The target was a cyanobacterial protein containing a DUF6883 domain, and the sequence used may cover only that domain.

Target sequence: MKLPNGELAEISMEKLIGYCLNPEHSRGKNQARVFRSRLGITAENAEVLRSLISQAALEGEVVQQAVTEFGQQFRVDWTIPEREETQLRTIWEISLINPNPRLISAFIK

The starting design, a helical minibinder of 76 residues: GEYEREAKAAMSELHRRYQAAMRRADQYSPERRRRITRGYDDARDQAVEYLMGPKTHAAFQELARRFRAYQALLDQ

A model of the two together, with the target as the first chain:
Amino acid sequence: MKLPNGELAEISMEKLIGYCLNPEHSRGKNQARVFRSRLGITAENAEVLRSLISQAALEGEVVQQAVTEFGQQFRVDWTIPEREETQLRTIWEISLINPNPRLISAFIK
Amino acid sequence: GEYEREAKAAMSELHRRYQAAMRRADQYSPERRRRITRGYDDARDQAVEYLMGPKTHAAFQELARRFRAYQALLDQ
Repeated sequence: MKLPNGELAEISMEKLIGYCLNPEHSRGKNQARVFRSRLGITAENAEVLRSLISQAALEGEVVQQAVTEFGQQFRVDWTIPEREETQLRTIWEISLINPNPRLISAFIK
Repeated sequence: GEYEREAKAAMSELHRRYQAAMRRADQYSPERRRRITRGYDDARDQAVEYLMGPKTHAAFQELARRFRAYQALLDQ
């Protein structure tokens, strides 16, 4: 199964820079270190991660779904091309009022 | 598991409190409304991430901290 409306995925640069790639963030700091060490991705080249997340939204596999009061949530796994042992995991939400999936988080599996 | 049920219950309570706050939104300054909405969005994203991501004790503790921070914003 593919992420619904994955071609319309909403990926906030503020979330990437301030959370996913922020080594000072209480929730994201460990993943920020992994992005840097495994892929050389930091806040300085955050657009690289945004591009990978966009590809994951189109081509990745939905491996878990949930329904909550906020809408539907999806966990998507995608193997990064040319890095066959590295999977990018992304978490998305399609809210009750926005049919486009919004990025919640991204990390290396 | 037990942590998943607690996360879903926290999400439900978070949503109810946000709806109540938004019914009173006219009574808040624009700056306070933005803080409440950002706090809600942050706590909501943490709950979704806990539900869909790695389920560790540390992740659950962070969810609880975010919920308490959000409630503190509402109590100002």

The site lay mostly on the target's strands, around Gln73, Ile91, Glu93, Arg102 and Ile104, with Phe70 and Arg27 in loops and Glu14, Lys15 and Tyr19 in helical segments. The binder's second helix made most of the contacts, while its first helix met the Phe70 loop. All structures and binding outcomes here were predicted by computation, and none came from an experiment.

## Variant 1: Val48Leu and Met52Thr

Modeling suggested that the binder retained its affinity with Val48Leu and Met52Thr, both in the second helix. Leu48 kept valine's contacts with target Gln73 and Ile104 and also reached Glu93. Met52 had spread across target Gln64, Gln65, Gln73, Phe74, Arg75 and Ile91. Threonine covered only Gln73 and Ile91 but preserved the backbone hydrogen bond to Arg75. Neither mutation was kept.

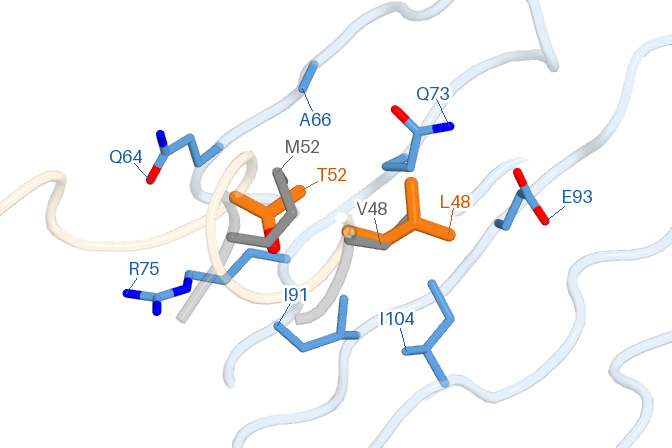
Met52Thr and Val48Leu, with old side chains in gray, new ones in orange, and target residues including Gln73, Ile91 and Ile104 in blue. The close-ups each come from a single predicted structure, whose polar contacts are dashed; the description keeps to bonds found in a majority of the models.

## Variant 2: Asp42Ala and Met52Tyr

Against the starting design, the Asp42Ala and Met52Tyr variant ranked far lower for predicted binding and could not be placed reliably. Alanine gave up a salt bridge to target Arg27, and tyrosine put a rigid ring where flexible methionine had lain on the strands. Either could have been responsible.

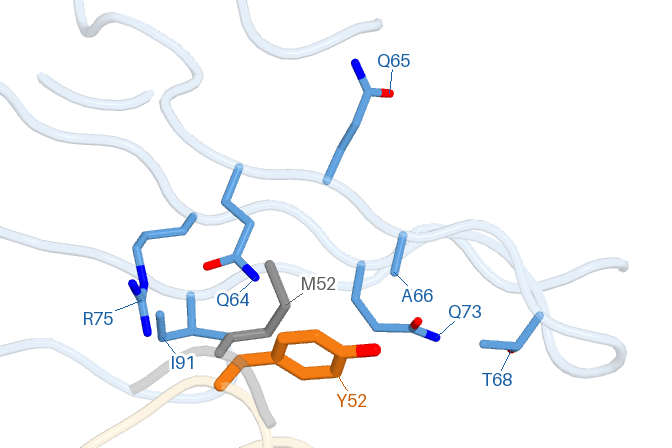
Met52Tyr beside target Gln64, Gln73, Arg75 and Ile91.

## Variant 3: Gln46Glu and Arg66Gln

Introduced together, Gln46Glu and Arg66Gln were neutral for computed binding. Binder position 46 exchanged a hydrogen bond to target Arg27 for a salt bridge, and Gln66, on the third helix, removed a positive charge near that same arginine. Both looked electrostatically sensible, so the contacts did not explain the lack of gain. The starting design stood.

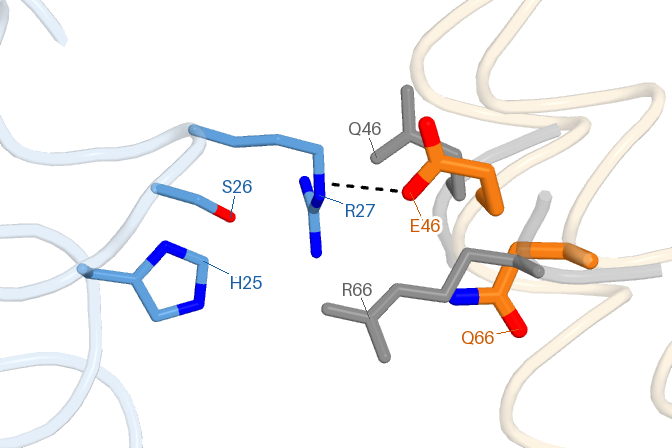
Gln46Glu and Arg66Gln with target His25, Ser26 and Arg27.

## Variant 4: Arg44Pro and Val48Glu

With Arg44Pro and Val48Glu, the binder was predicted to lose much of its affinity, and no dependable complex emerged. Binder Arg44 had rested on target Phe70 and paired with Glu93. Proline probably disturbed the helix, while Glu48 brought a charge to valine's place against target Gln73 and Ile104.

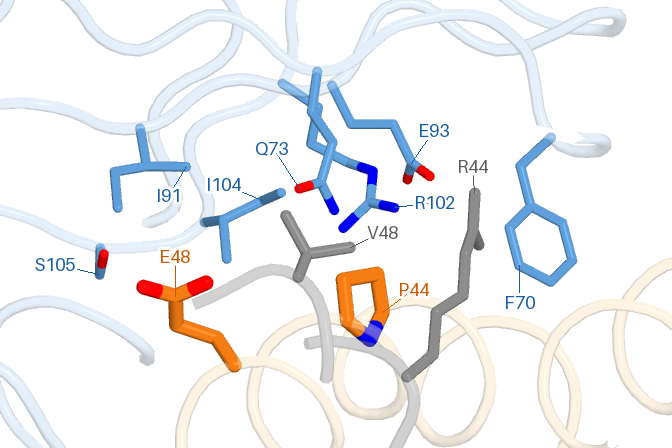
Val48Glu and Arg44Pro with target Phe70, Gln73, Glu93 and Ile104.

## Variant 5: Met11Asn and Val48Arg

The Met11Asn and Val48Arg variant ranked far below the starting design for modeled binding, again with an uncertain placement. Binder Met11 had lain against target Thr68 and Phe70, a job ill suited to a short polar side chain. Charges of both signs at binder position 48 had now accompanied large losses, though neither was tested alone.

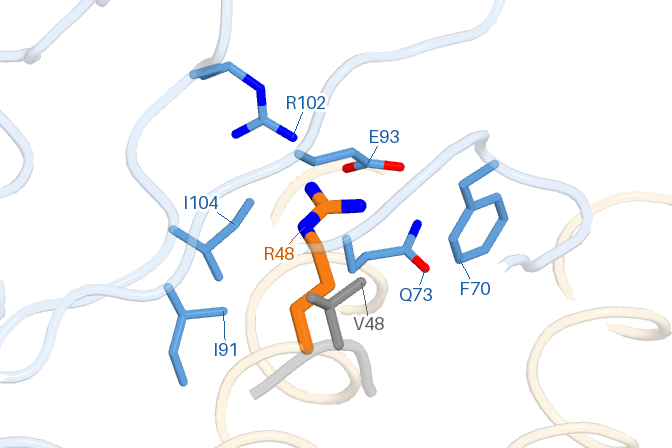
Val48Arg, laid onto the earlier design's pose, near target Gln73, Glu93 and Ile104.

## Variant 6: Arg44His and Glu49Tyr

Arg44His and Glu49Tyr were a large improvement for predicted binding. His44 nestled against target Phe70 and Glu93, replacing the salt bridge to Glu93 with a hydrogen bond and plausibly easing repulsion from target Arg102. Tyr49 gave up glutamate's hydrogen bond to target Tyr19 and salt bridge to Arg27, instead lying against Arg27, Ile91, Ser105 and Phe107. The credit could not be divided, and both mutations were carried forward.

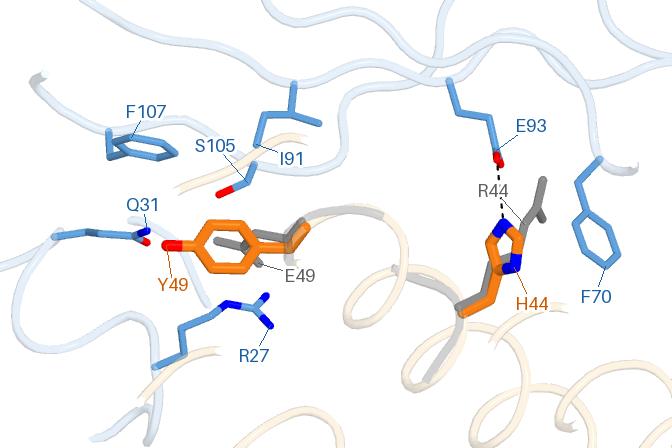
Glu49Tyr and Arg44His with target Arg27, Phe70, Glu93 and Phe107.

## Variant 7: Val48Leu and Tyr49Glu

Modeling suggested a large loss of affinity upon Val48Leu and Tyr49Glu. Glu49 recovered its polar bonds to target Tyr19 and Arg27 but lost the ring's contacts with Ile91 and Phe107. Leu48 reached target Glu93 while binder His44 stopped packing there, so leucine, tolerated earlier beside arginine, may have crowded the histidine.

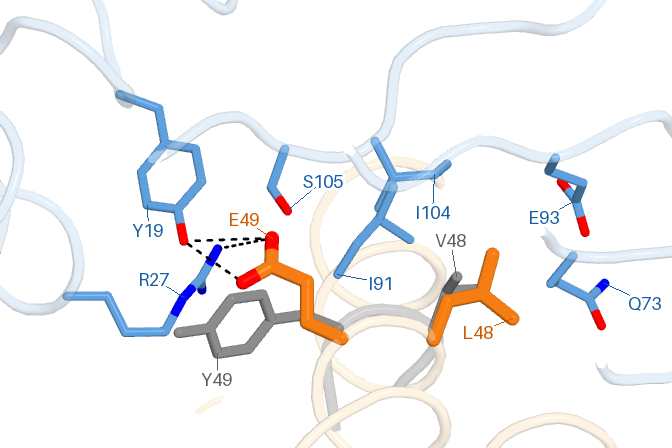
Tyr49Glu and Val48Leu with target Tyr19, Arg27, Glu93 and Ile104.

## Variant 8: His44Thr and Tyr49Gln

Benchmarked against the best design so far, the His44Thr and Tyr49Gln variant ranked far lower for computed binding. Thr44 only grazed target Glu93 and Arg102, apparently too short to span Phe70 and Glu93 as histidine had. Gln49 offered a hydrogen bond to target Tyr19 in place of tyrosine's broad packing, and binder Met11 slipped off target Phe70.

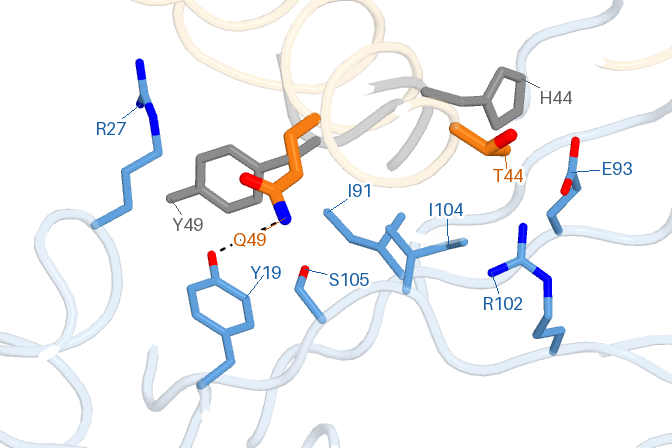
Tyr49Gln and His44Thr with target Tyr19, Arg27, Glu93 and Arg102.

## Variant 9: His44Thr and Glu62Trp

His44Thr with Glu62Trp was a severe setback for predicted binding, leaving no trustworthy pose. Histidine's hold on target Phe70 and Glu93 was again removed, and a bulky ring replaced the third-helix glutamate that had hydrogen bonded to target Ser26. The repeat cast suspicion on threonine without isolating it.

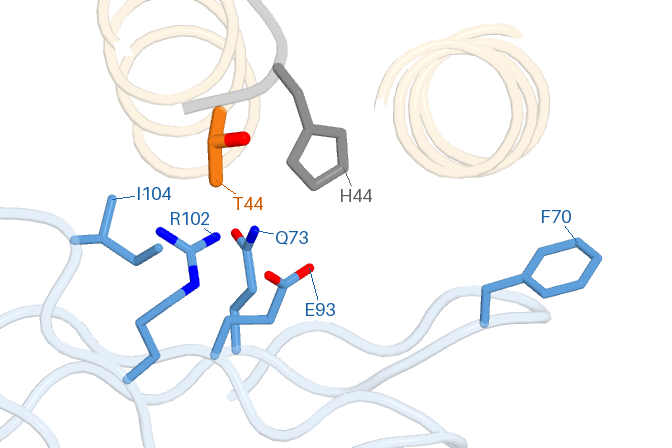
His44Thr with target Phe70, Glu93 and Arg102.

## Variant 10: His15Ser and Met52Phe

Upon His15Ser and Met52Phe, modeled affinity fell sharply. Ser15 still touched target Phe70, but the binder's first helix lost contacts with Thr68 and Glu69. Phe52 kept the backbone hydrogen bond and reached target Ala66, yet no longer packed against Phe74 or Arg75. The ring may have fitted these strands less well than methionine.

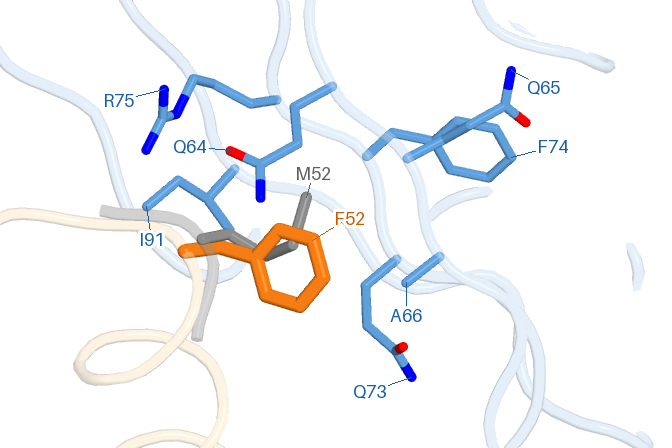
Met52Phe with target Ala66, Gln73, Phe74 and Arg75.

## Variant 11: Asp41Gln and Tyr49Glu

Compared with the best design so far, the Asp41Gln and Tyr49Glu variant ranked higher for predicted binding, and both mutations were kept. Glu49 traded tyrosine's broader packing for the hydrogen bond to target Tyr19 and salt bridge to Arg27. Gln41, in the second helix, merely brushed target Arg102, where aspartate had made no lasting contact, so the contacts did not readily explain the gain. Tyr49 was evidently dispensable here, which pointed toward Leu48 in variant 7, unless Gln41 was compensating for the missing ring.

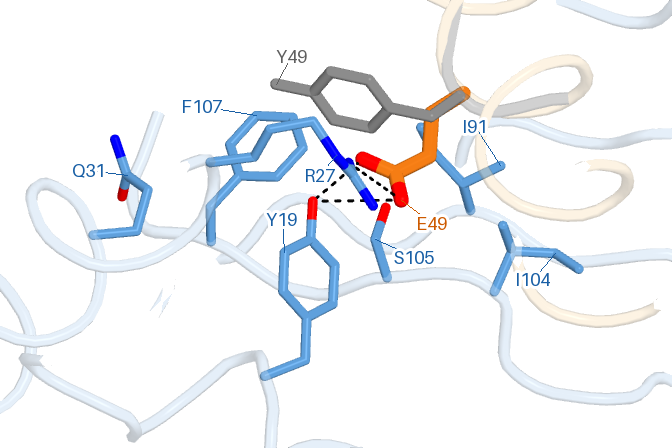
Tyr49Glu with target Tyr19, Arg27, Ser105 and Phe107.

## Variant 12: Gln41Asp and Met52Phe

Introduced into this new binder, Gln41Asp and Met52Phe were a large setback for computed binding. Asp41 lost the light touch on target Arg102, and Phe52 again gave up packing against Phe74 and Arg75, this time Gln65 too. That fitted a poor match for rings at binder position 52, although the reversion may have contributed.

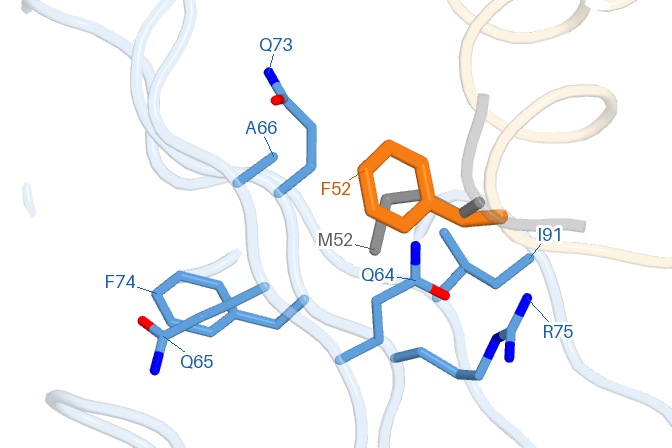
Met52Phe with target Gln65, Phe74, Arg75 and Ile91.

## Variant 13: Glu49Ile and Met52Gln

Modeling suggested that Glu49Ile and Met52Gln cost the binder much of its affinity. Ile49 lay against target Tyr19, Ile104 and Ser105 but could not make glutamate's polar bonds, and binder Gln46 also let go of target Arg27. Gln52, near methionine in size but polar, only skimmed the strands and lost the backbone hydrogen bond to target Arg75.

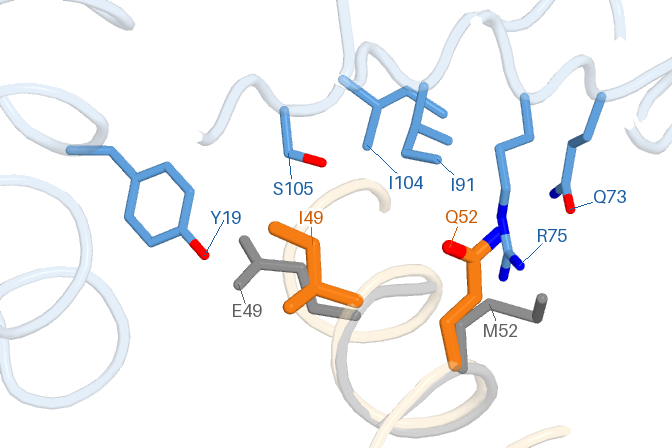
Met52Gln and Glu49Ile, with the old binder laid onto the new pose, near target Tyr19, Arg75 and Ile91.

## Variant 14: Arg38Tyr and Gln41Phe

The Arg38Tyr and Gln41Phe variant ranked about level with the best design so far for predicted binding and was not kept. On the second helix, Tyr38 replaced a salt bridge to target Glu14 with a hydrogen bond, while Phe41 leaned more fully on target Arg102. The effects may have cancelled, or both may have been small.

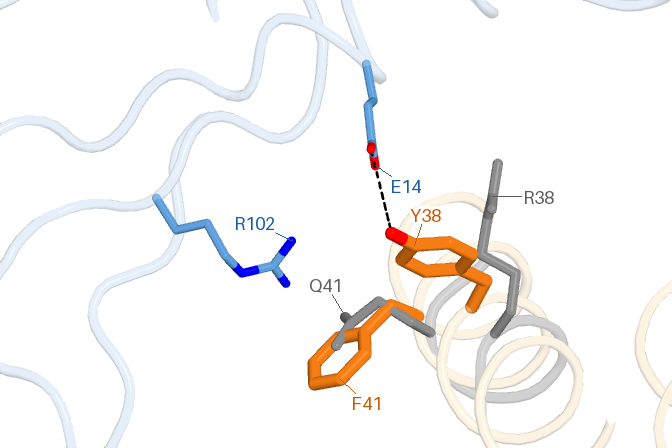
Arg38Tyr and Gln41Phe with target Glu14 and Arg102.

## Variant 15: Asp45Asn and Lys55Ala

Asp45Asn and Lys55Ala were a setback for modeled binding. Binder Asp45 had formed salt bridges with target Lys15 and Arg102. Asparagine stayed against Ile104 but replaced those bridges with a hydrogen bond to Arg102. Since Lys55, in a binder loop, had scarcely reached target Gln64, the missing negative charge was the likelier cause.

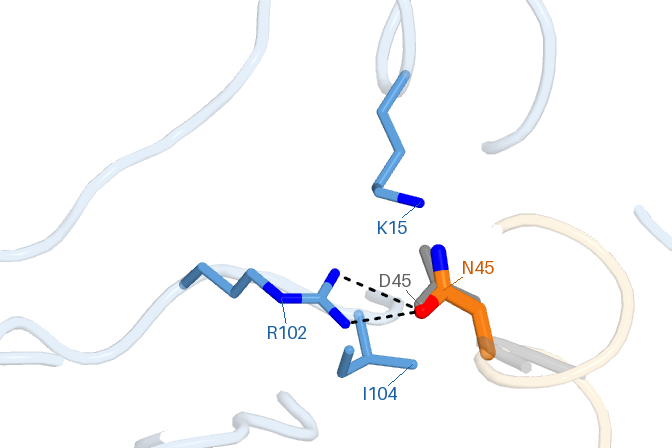
Asp45Asn with target Lys15, Arg102 and Ile104.

## Variant 16: Met11Tyr and Met52Thr

With Met11Tyr and Met52Thr, predicted affinity dropped steeply and the binder had no well-defined placement. Threonine had been tolerated in variant 1, so suspicion fell on Tyr11, whose ring may not have fitted where methionine met target Phe70.

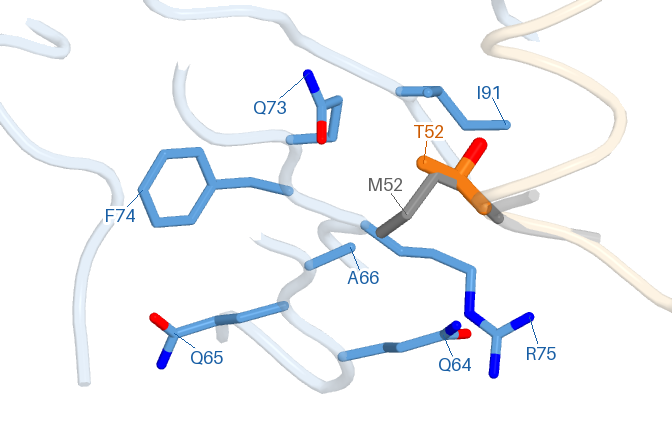
Met52Thr, laid onto the earlier design's pose, near target Gln73, Arg75 and Ile91.

## Variant 17: Tyr40Leu and Met52Thr

Set against the best design so far, the Tyr40Leu and Met52Thr variant ranked about equally for computed binding and did not replace it. Leu40 lost only a glancing contact with target Phe70. Thr52 again held target Gln73, Ile91 and the backbone hydrogen bond to Arg75, suggesting that methionine's wider reach was optional and strengthening the case against Tyr11.

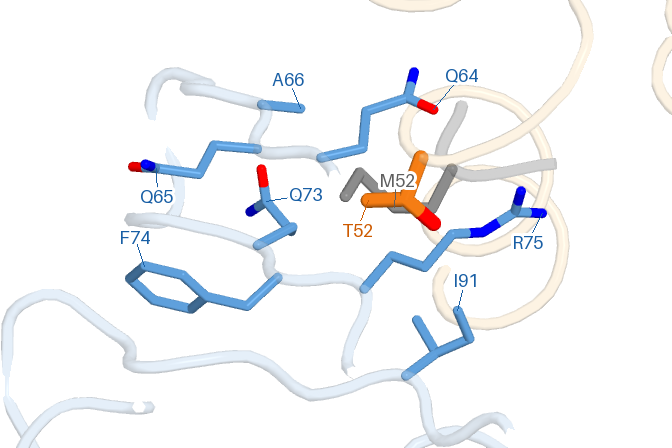
Met52Thr with target Gln64, Gln73, Arg75 and Ile91.

## Variant 18: Ser12Gln and Gln41Leu

Ser12Gln and Gln41Leu were a major setback for predicted binding. Ser12, on the first helix, had hydrogen bonded to target Glu69, whereas the longer glutamine only grazed Glu69 and Phe70. Leu41 touched target Arg102 as lightly as glutamine had, but binder Arg38 lost its salt bridge to target Glu14. Either mutation could have mattered.

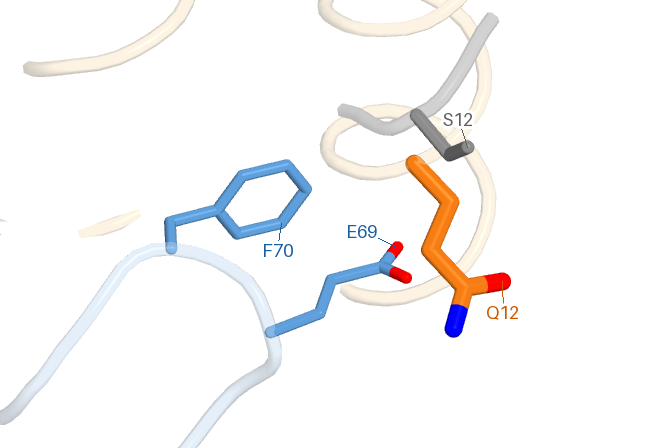
Ser12Gln with target Glu69 and Phe70.

## What the predictions favored

The best design overall was variant 11, which carried Asp41Gln and Arg44His and ranked far above the start for predicted binding, with a confidently modeled interface.

Final sequence: GEYEREAKAAMSELHRRYQAAMRRADQYSPERRRRITRGYQDAHDQAVEYLMGPKTHAAFQELARRFRAYQALLDQ

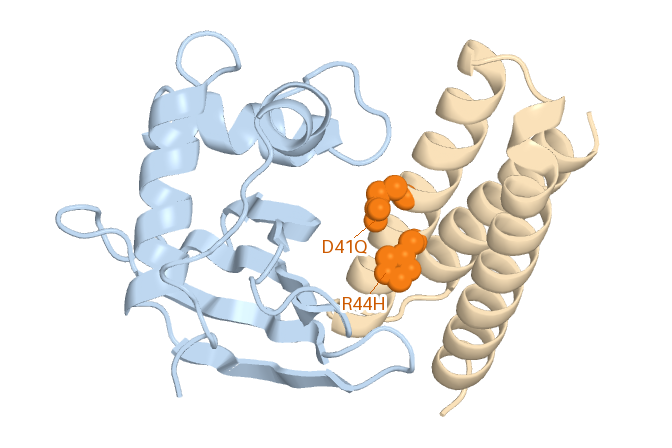
The whole final complex, with the target in pale blue, the binder in pale orange, and the Asp41Gln and Arg44His side chains as orange spheres.

Because mutations came in pairs, the preferences at single positions remained inferences. On the binder's second helix, the predictions favored histidine at 44 against target Phe70 and Glu93, a carboxylate at 45 for Lys15 and Arg102, and a compact nonpolar valine at 48 against Gln73 and Ile104. Binder position 49 could use either glutamate's polar bonds or tyrosine's packing, with the best design pairing Glu49 with Gln41. Position 52 accepted methionine or threonine, both touching target Gln73 and Ile91 and keeping the backbone hydrogen bond to Arg75. On the first helix, Met11, Ser12 and His15 held the target's Glu69 and Phe70 and were best left alone.

Binder positions 38, 40, 46 and 66 appeared more forgiving. The predictions argued against proline or threonine at 44, removing the charge at 45, a charge at 48 or leucine there beside His44, and an aromatic ring or glutamine at 52. Glutamine and isoleucine at 49 appeared only in variants predicted to bind far more weakly.